# Substitution by substitution: a nanobody against an A/B barrel protein

The target is a stress-response A/B barrel domain-containing protein from Actinomycetes.

Target sequence: MFRHVVMFTWTEAATEDQKTEVATRLRELPAVIGELRDYVVGADAGINEGNYDFAVVADFDSPEDYLVYRDHPTHRAVIAEFIAPIVASRAAVQYAF

Starting nanobody, numbered sequentially along the chain: DVQLVESGGGLVQPGGSLRLSCAASGFTFSDSVMGWFRQAPGKEREFIGGINSFSDSTYYAVSVKGRFTISRDNSKNTLYLQMNSLRPEDTAVYYCAAENRETDDFVNFFGYWGQGTLVTVSS

Here is the predicted structure of the unmutated complex.
């Protein structure tokens, strides 16, 4: 199994509707990207200061299947339309398990 | 080498129209998500809208929705921005941008940029 973990923060100008739209559109991806074996997204709970604002955890059979997801037109469209306009920073890690 | 060259900027009166063009080279234009940005003096660069690869699907910032239209001509490797009902607050340098497909960095999703073309909306 191969796991892709990404977190990001939103710009100050980001609205709650924009943030909610990101989660909605990302959760639609498993229906069109068969390589996603497990796909969980969510906003930070707000318990601790200093956390990132949002996380994506995506599981695949292989790194090759991750590349299909990375390059998938529907995934790229969600990034371009909903995420890129409001994202401030990003951190990621990927590992086999 | 990726190149993006904007043209069509100029001075226009409020309520007027302009069409911007962006000539692209050095990459497979039809495979790339393209976008328009603008930067007014003393302000941060603002995303205006974009167009997806292989489709007519477009999306717009609230500030320009209903007034601006994005289109592309894959046979000419050219992106367009039609700007109607222009207002003084639309005064900015307008930038064409292309997806950077060599990275998975959402912050730098649009990694290739033109030089910009100035649009001034003034009576």
């Amino acid at each position: 199994m191969f796991r892709h973990v990404v977190m990001f923060t939103w710009t100050e100008a980001a609205t709650e509707d924009q943030k909610t739209e990101v989660a909605t559109r990302l959760r639609e991806l498993p229906a069109v990207i068969g390589e996603l074996r497990d796909y969980v997204v969510g906003a930070d709970a707000g318990i601790n200061e200093g956390n990132y604002d949002f996380a994506v955890v995506a599981d695949f059979d292989s790194p090759e299947d991750y590349l299909v997801y990375r390059d998938h037109p529907t995934h790229r469209a969600v990034i371009a339309e909903f995420i890129a306009p409001i994202v401030a920073s990003r951190a990621a890690v990927q590992y086999a398990f | 080498d990726v190149q993006l060259v904007e043209s069509g900027g100029g001075l226009v009166q409020p309520g007027g129209s302009l069409r911007l063009s962006c000539a692209a080279s050095g990459f497979t234009f039809s495979d790339s998500v393209m976008g328009w940005f603008r930067q007014a003096p003393g302000k941060e660069r603002e995303f205006i809208g974009g167009i997806n690869s292989f489709s007519d699907s477009t999306y717009y910032a609230v500030s320009v929705k209903g007034r601006f239209t994005i289109s592309r001509d894959n046979s000419k490797n050219t992106l367009y921005l039609q700007m109607n009902s222009l207002r003084p607050e639309d005064t900015a340098v307008y930038y064409c941008a292309a997806e950077n497909r060599e990275t998975d960095d959402f912050v730098n999703f649009f990694g290739y940029w033109g030089q910009g073309t100035l649009v001034t909306v003034s009576s």

All structures and outcomes here are a model's predictions, and none was measured.

## 1. F106V

Replacing Phe106 in the binder's CDR3 with valine improves the modelled interface. The phenylalanine rests against the target's Phe8, Ile79 and Ile83, a hydrophobic patch where a strand meets a helix. Valine keeps these partners and adds the target's Val87, which suggests that a compact, branched side chain fits here better than a ring. This variant becomes the template, the design on which further substitutions are made.

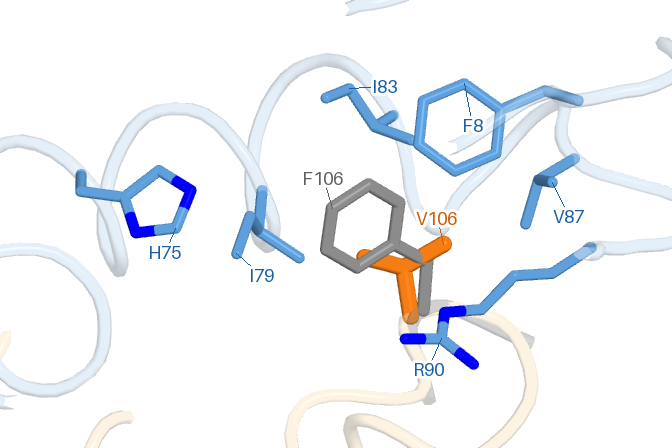
F106V, with the old side chain in gray, the new one in orange, and target residues including Phe8, Ile79, Ile83 and Val87 in blue. Dashes in these pictures mark polar contacts in a single prediction; a bond that most other predictions lack is treated as absent in the text.

## 2. V33K

With lysine in place of Val33 in CDR1, computed binding stays about level. Valine only grazes the target's Arg76 and Ala80, whereas lysine lies against Ala77 on the same helix, a contact that binder Asn52 gives up. Target Arg76 trades a backbone hydrogen bond with binder Asp31 for others with Asn100 and Thr103. Gains and losses may cancel, and the template keeps its valine.

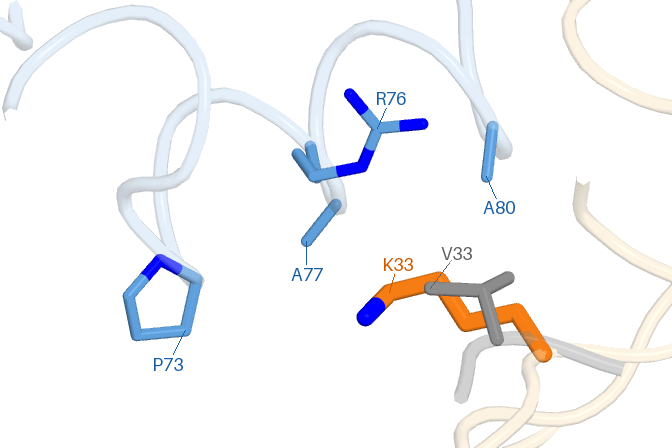
V33K beside target Pro73, Arg76, Ala77 and Ala80.

## 3. D105E

Computed binding goes down when Asp105 in CDR3 becomes glutamate. Aspartate sits against the target's Arg90, while glutamate finds no lasting partner, and binder Val106 now touches that arginine. Since the charge is unchanged, the extra methylene may be hard to accommodate at this point in the loop. The substitution is dropped.

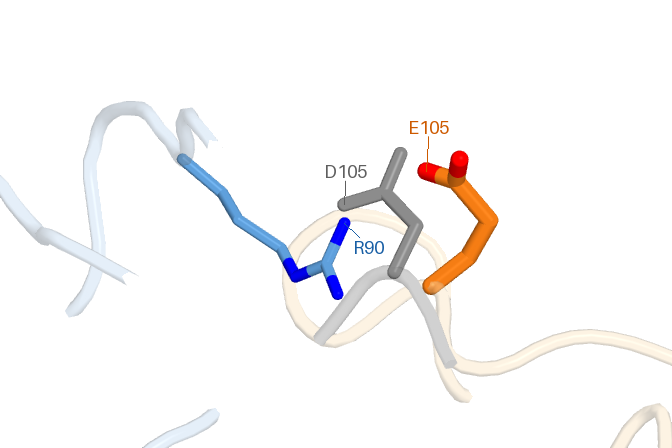
D105E next to target Arg90.

## 4. F110M

Changing Phe110 in CDR3 to methionine makes little difference to computed binding. The ring just brushes the target's Ala80, and methionine makes no consistent contact, so the position seems peripheral. Elsewhere, binder Asp104 gains a hydrogen bond to target His4, and target Arg76 exchanges its contacts with binder Asp31 and Arg101 for backbone hydrogen bonds with Asn100 and Thr103. The template is unchanged.

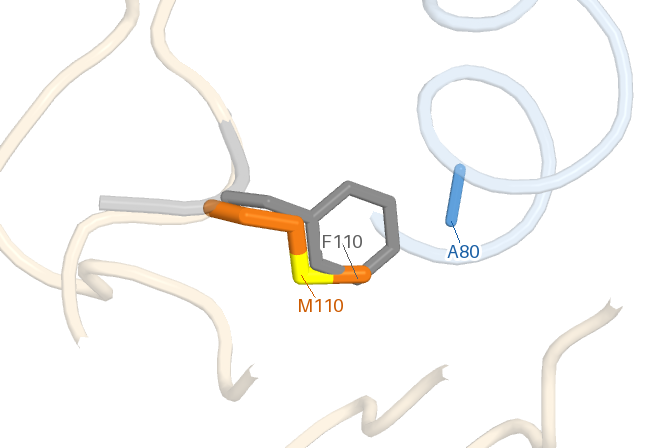
F110M near target Ala80.

## 5. V33I

Isoleucine at position 33 of CDR1 sends computed binding up. Where valine hardly reaches the target's Arg76 and Ala80, isoleucine settles against both. Its additional carbon probably closes a small gap, offering a nonpolar surface to the alanine's methyl group and the arginine's aliphatic stem. Ile33 joins Val106 in the template.

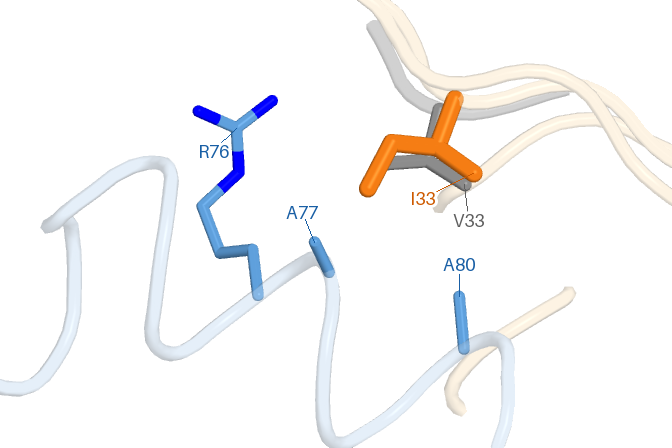
V33I with target Arg76, Ala77 and Ala80.

## 6. D56G

The modelled interface is much the same after Asp56 in CDR2 is replaced by glycine. Neither residue has a stable contact with the target, which probably explains why removing a side chain and its charge matters so little. The template retains Asp56.

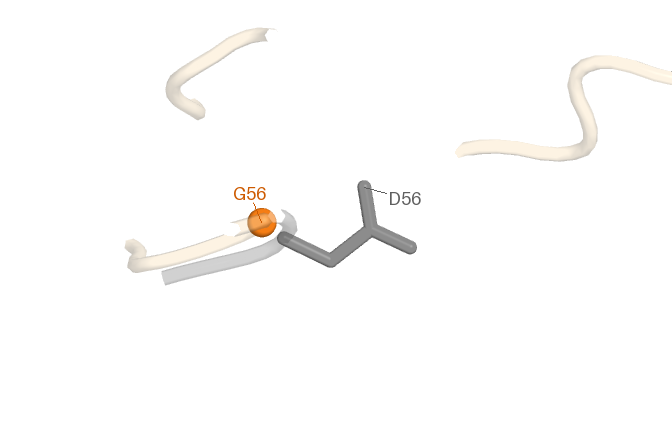
D56G, with no target residue close enough to be drawn.

## 7. V106F

Returning Val106 in CDR3 to phenylalanine makes the modelled interface deteriorate. The ring still meets the target's Phe8, Ile79 and Ile83, but the contact with Val87 disappears. This mirrors the first variant and shows that the predicted preference for valine holds with Ile33 in the binder. Val106 stays.

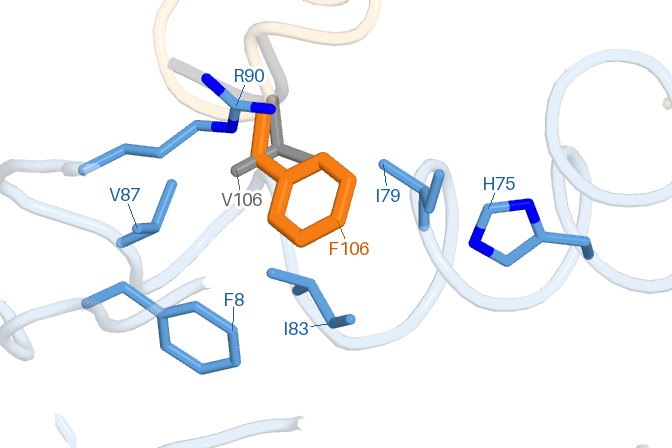
V106F among target residues including Phe8, Ile79, Ile83 and Val87.

## 8. E99Q

When glutamine replaces Glu99 in CDR3, computed binding goes down sharply. Glutamate forms a salt bridge with the target's Arg76, and glutamine, similar in shape but neutral, manages only a hydrogen bond. Binder Asp31 also loses its backbone hydrogen bond to that arginine, and binder Arg101 no longer rests on it.

Those secondary losses occur with F110M too, at no net cost, so the missing negative charge is the likelier cause. The template keeps Glu99.

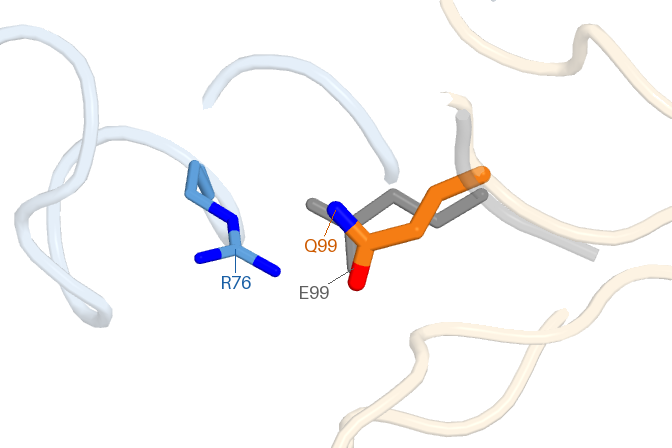
E99Q facing target Arg76.

## 9. I33D

The modelled interface deteriorates severely with aspartate in place of Ile33 in CDR1. Isoleucine lies against the target's Arg76 and Ala80, but this variant cannot be placed reliably on the target, so there are no new contacts to compare. An acid near an arginine might look attractive, yet a short carboxylate may be costly to bury beside an alanine, and it offers little nonpolar surface. The variant is set aside.

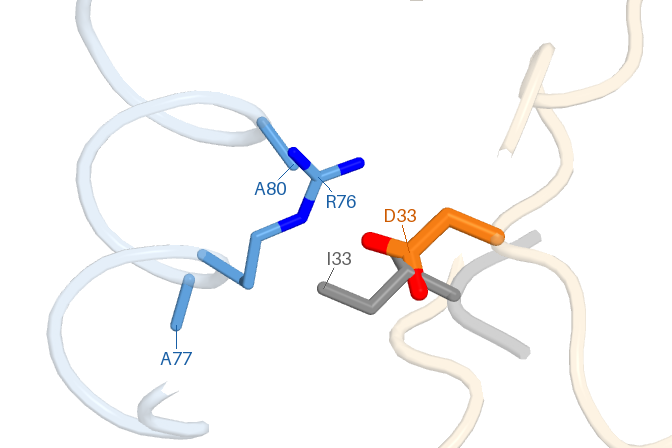
I33D with target Arg76, Ala77 and Ala80.

## 10. F54M

Swapping Phe54 in CDR2 for methionine leaves computed binding essentially where it was. The ring leans on the target's Pro73, and methionine does not hold that contact or form another. The contact with the proline therefore appears to contribute little. Phe54 remains in the template.

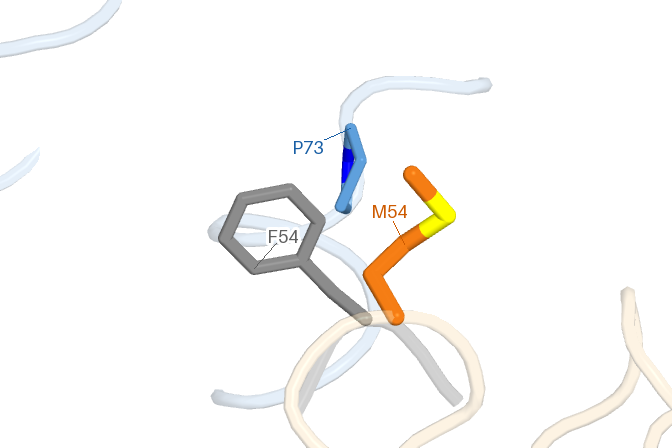
F54M beside target Pro73.

## 11. E102D

Shortening Glu102 in CDR3 to aspartate improves the modelled interface. Glutamate has no persistent partner, whereas aspartate brings a backbone hydrogen bond with the target's Arg70. It also comes near the similarly charged target Asp71, and binder Asp105 eases away from target Arg90.

The new hydrogen bond plausibly outweighs both effects. The result also suggests that losing the Arg90 contact does not by itself explain D105E. Asp102 is carried forward with Ile33 and Val106.

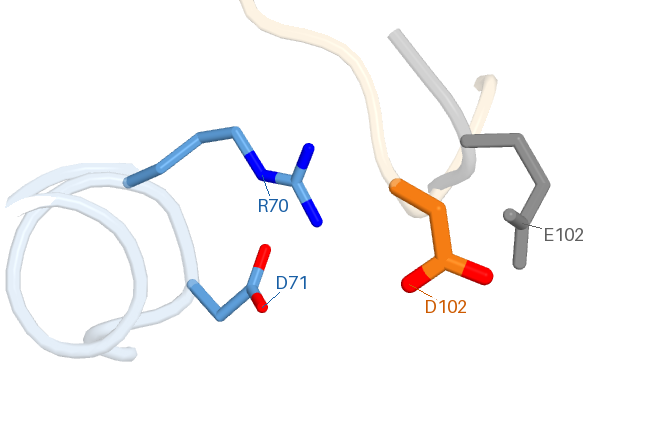
E102D next to target Arg70 and Asp71.

## 12. D56G

On the updated template, glycine at position 56 of CDR2 again has no appreciable effect on computed binding. As before, neither aspartate nor glycine engages the target. Binder Asn52 picks up a contact with target Ala77 without evident benefit, and the substitution is not adopted.

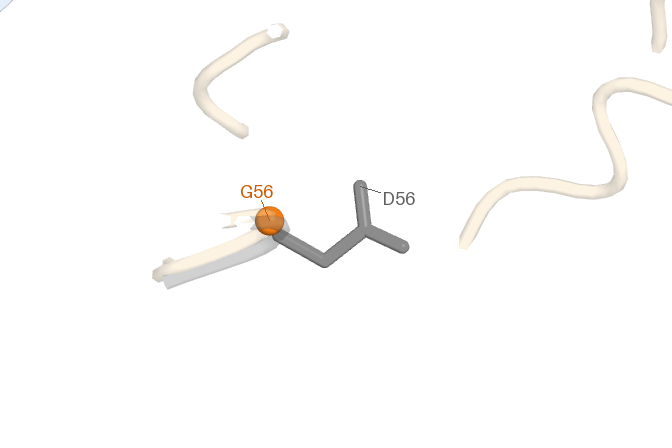
D56G on the updated template, with no target residue near enough to appear.

## 13. T103F

Putting phenylalanine in place of Thr103 in CDR3 drives computed binding steeply down. Both residues only skim the target's Arg70, so the position's own contacts say little. Next door, however, binder Asp102 loses its backbone hydrogen bond to Arg70 and moves away from target Asp71. The bulky ring may distort this stretch of the loop, and the template keeps Thr103.

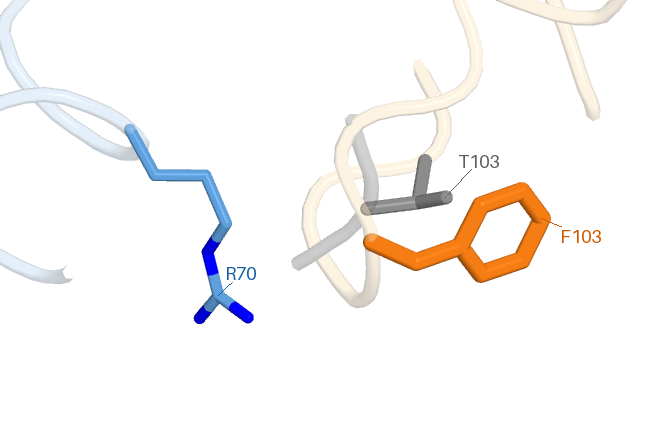
T103F near target Arg70.

## 14. D105W

With tryptophan replacing Asp105 in CDR3, the modelled interface deteriorates markedly. In this template, aspartate makes only glancing contact with the target's Arg90, while tryptophan spreads over target Arg70, His75 and Ile79. Arg70 in turn loses its backbone hydrogen bond with binder Asp102 and its contact with binder Asp104.

Binder Val106 also comes to touch target Arg90, as it does in D105E. Both results fit the idea that a side chain larger than aspartate shifts the loop unfavorably, even if it makes contacts of its own. Asp105 is retained.

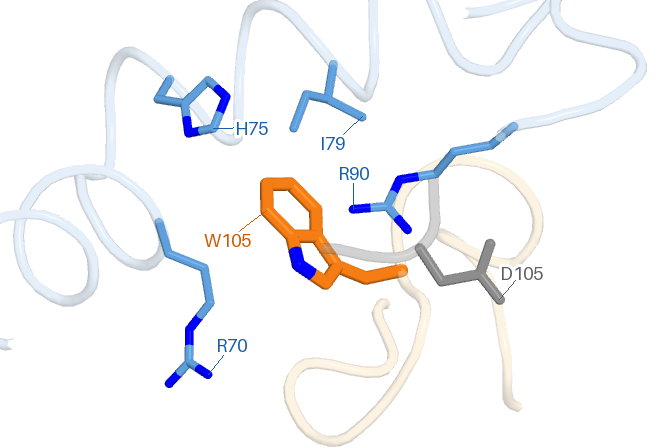
D105W among target Arg70, His75, Ile79 and Arg90.

## 15. I33W

Computed binding goes far down when Ile33 in CDR1 becomes tryptophan. Isoleucine covers the target's Arg76 and Ala80, but the indole lies further along the helix, on Ala77, Ala80 and Glu81. Target Arg76 parts from binder Asp31 and Arg101 and forms backbone hydrogen bonds with Asn100 and Thr103, while binder Asp105 returns to target Arg90.

Similar rearrangements around Arg76 are tolerated in V33K and F110M, so the ring's rigid bulk is the more probable problem. Lysine, though long, can presumably bend out of the way. The template keeps Ile33.

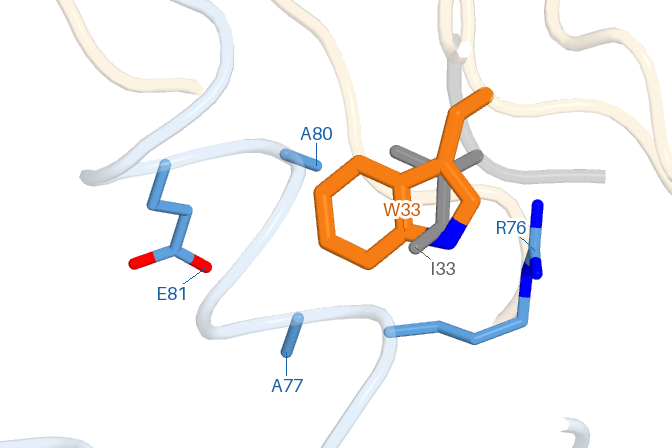
I33W alongside target Arg76, Ala77, Ala80 and Glu81.

## 16. F109I

Exchanging Phe109 in CDR3 for isoleucine brings computed binding down. The ring spans the target's Ile79, Ala80 and Ala84, and isoleucine reaches only the alanines. The binder's framework residue Phe47 also leaves target Pro85, and binder Asp102 loses its hydrogen bond to target Arg70, although binder Asn52 gains a contact with target Ala77. Unlike position 106, this site seems to need the reach of a ring, and Phe109 stays.

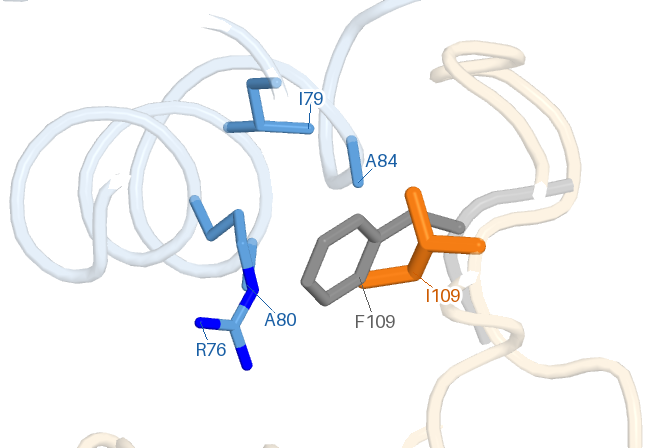
F109I with target Arg76, Ile79, Ala80 and Ala84.

## What this target wants from a binder

The best design combines V33I, E102D and F106V. Its computed binding is far above that of the starting nanobody, and its interface is predicted with moderate confidence.

Final sequence: DVQLVESGGGLVQPGGSLRLSCAASGFTFSDSIMGWFRQAPGKEREFIGGINSFSDSTYYAVSVKGRFTISRDNSKNTLYLQMNSLRPEDTAVYYCAAENRDTDDVVNFFGYWGQGTLVTVSS

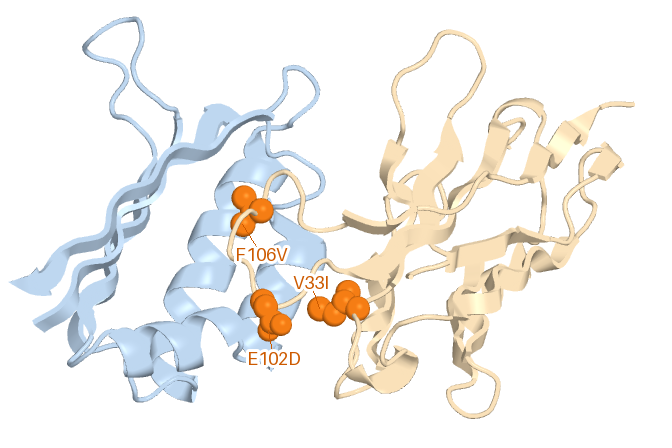
The final complex, with the target in pale blue, the binder in pale orange, and the side chains changed by V33I, E102D and F106V as orange spheres.

The predictions favor nonpolar side chains sized to their sites. Valine at binder position 106 suits the patch formed by target Phe8, Ile79, Ile83 and Val87. Phenylalanine at 109 covers target Ile79, Ala80 and Ala84, and isoleucine at 33 fits against target Arg76 and Ala80.

They also favor an acidic CDR3 facing the target's arginines. Binder Glu99 supplies the charge that pairs with Arg76, and aspartate at 102 allows a backbone hydrogen bond to Arg70. Binder Asp104 forms a salt bridge with target Arg90 and a hydrogen bond with target Tyr66, though no variant tests its contribution.

The substitutions tried at binder positions 54, 56 and 110 make little predicted difference. What the predictions disfavor is neutralizing Glu99, placing aspartate or tryptophan at 33, restoring the ring at 106, trading the ring at 109 for isoleucine, and enlarging the side chains at 103 or 105, where small residues appear to let their neighbors reach the target.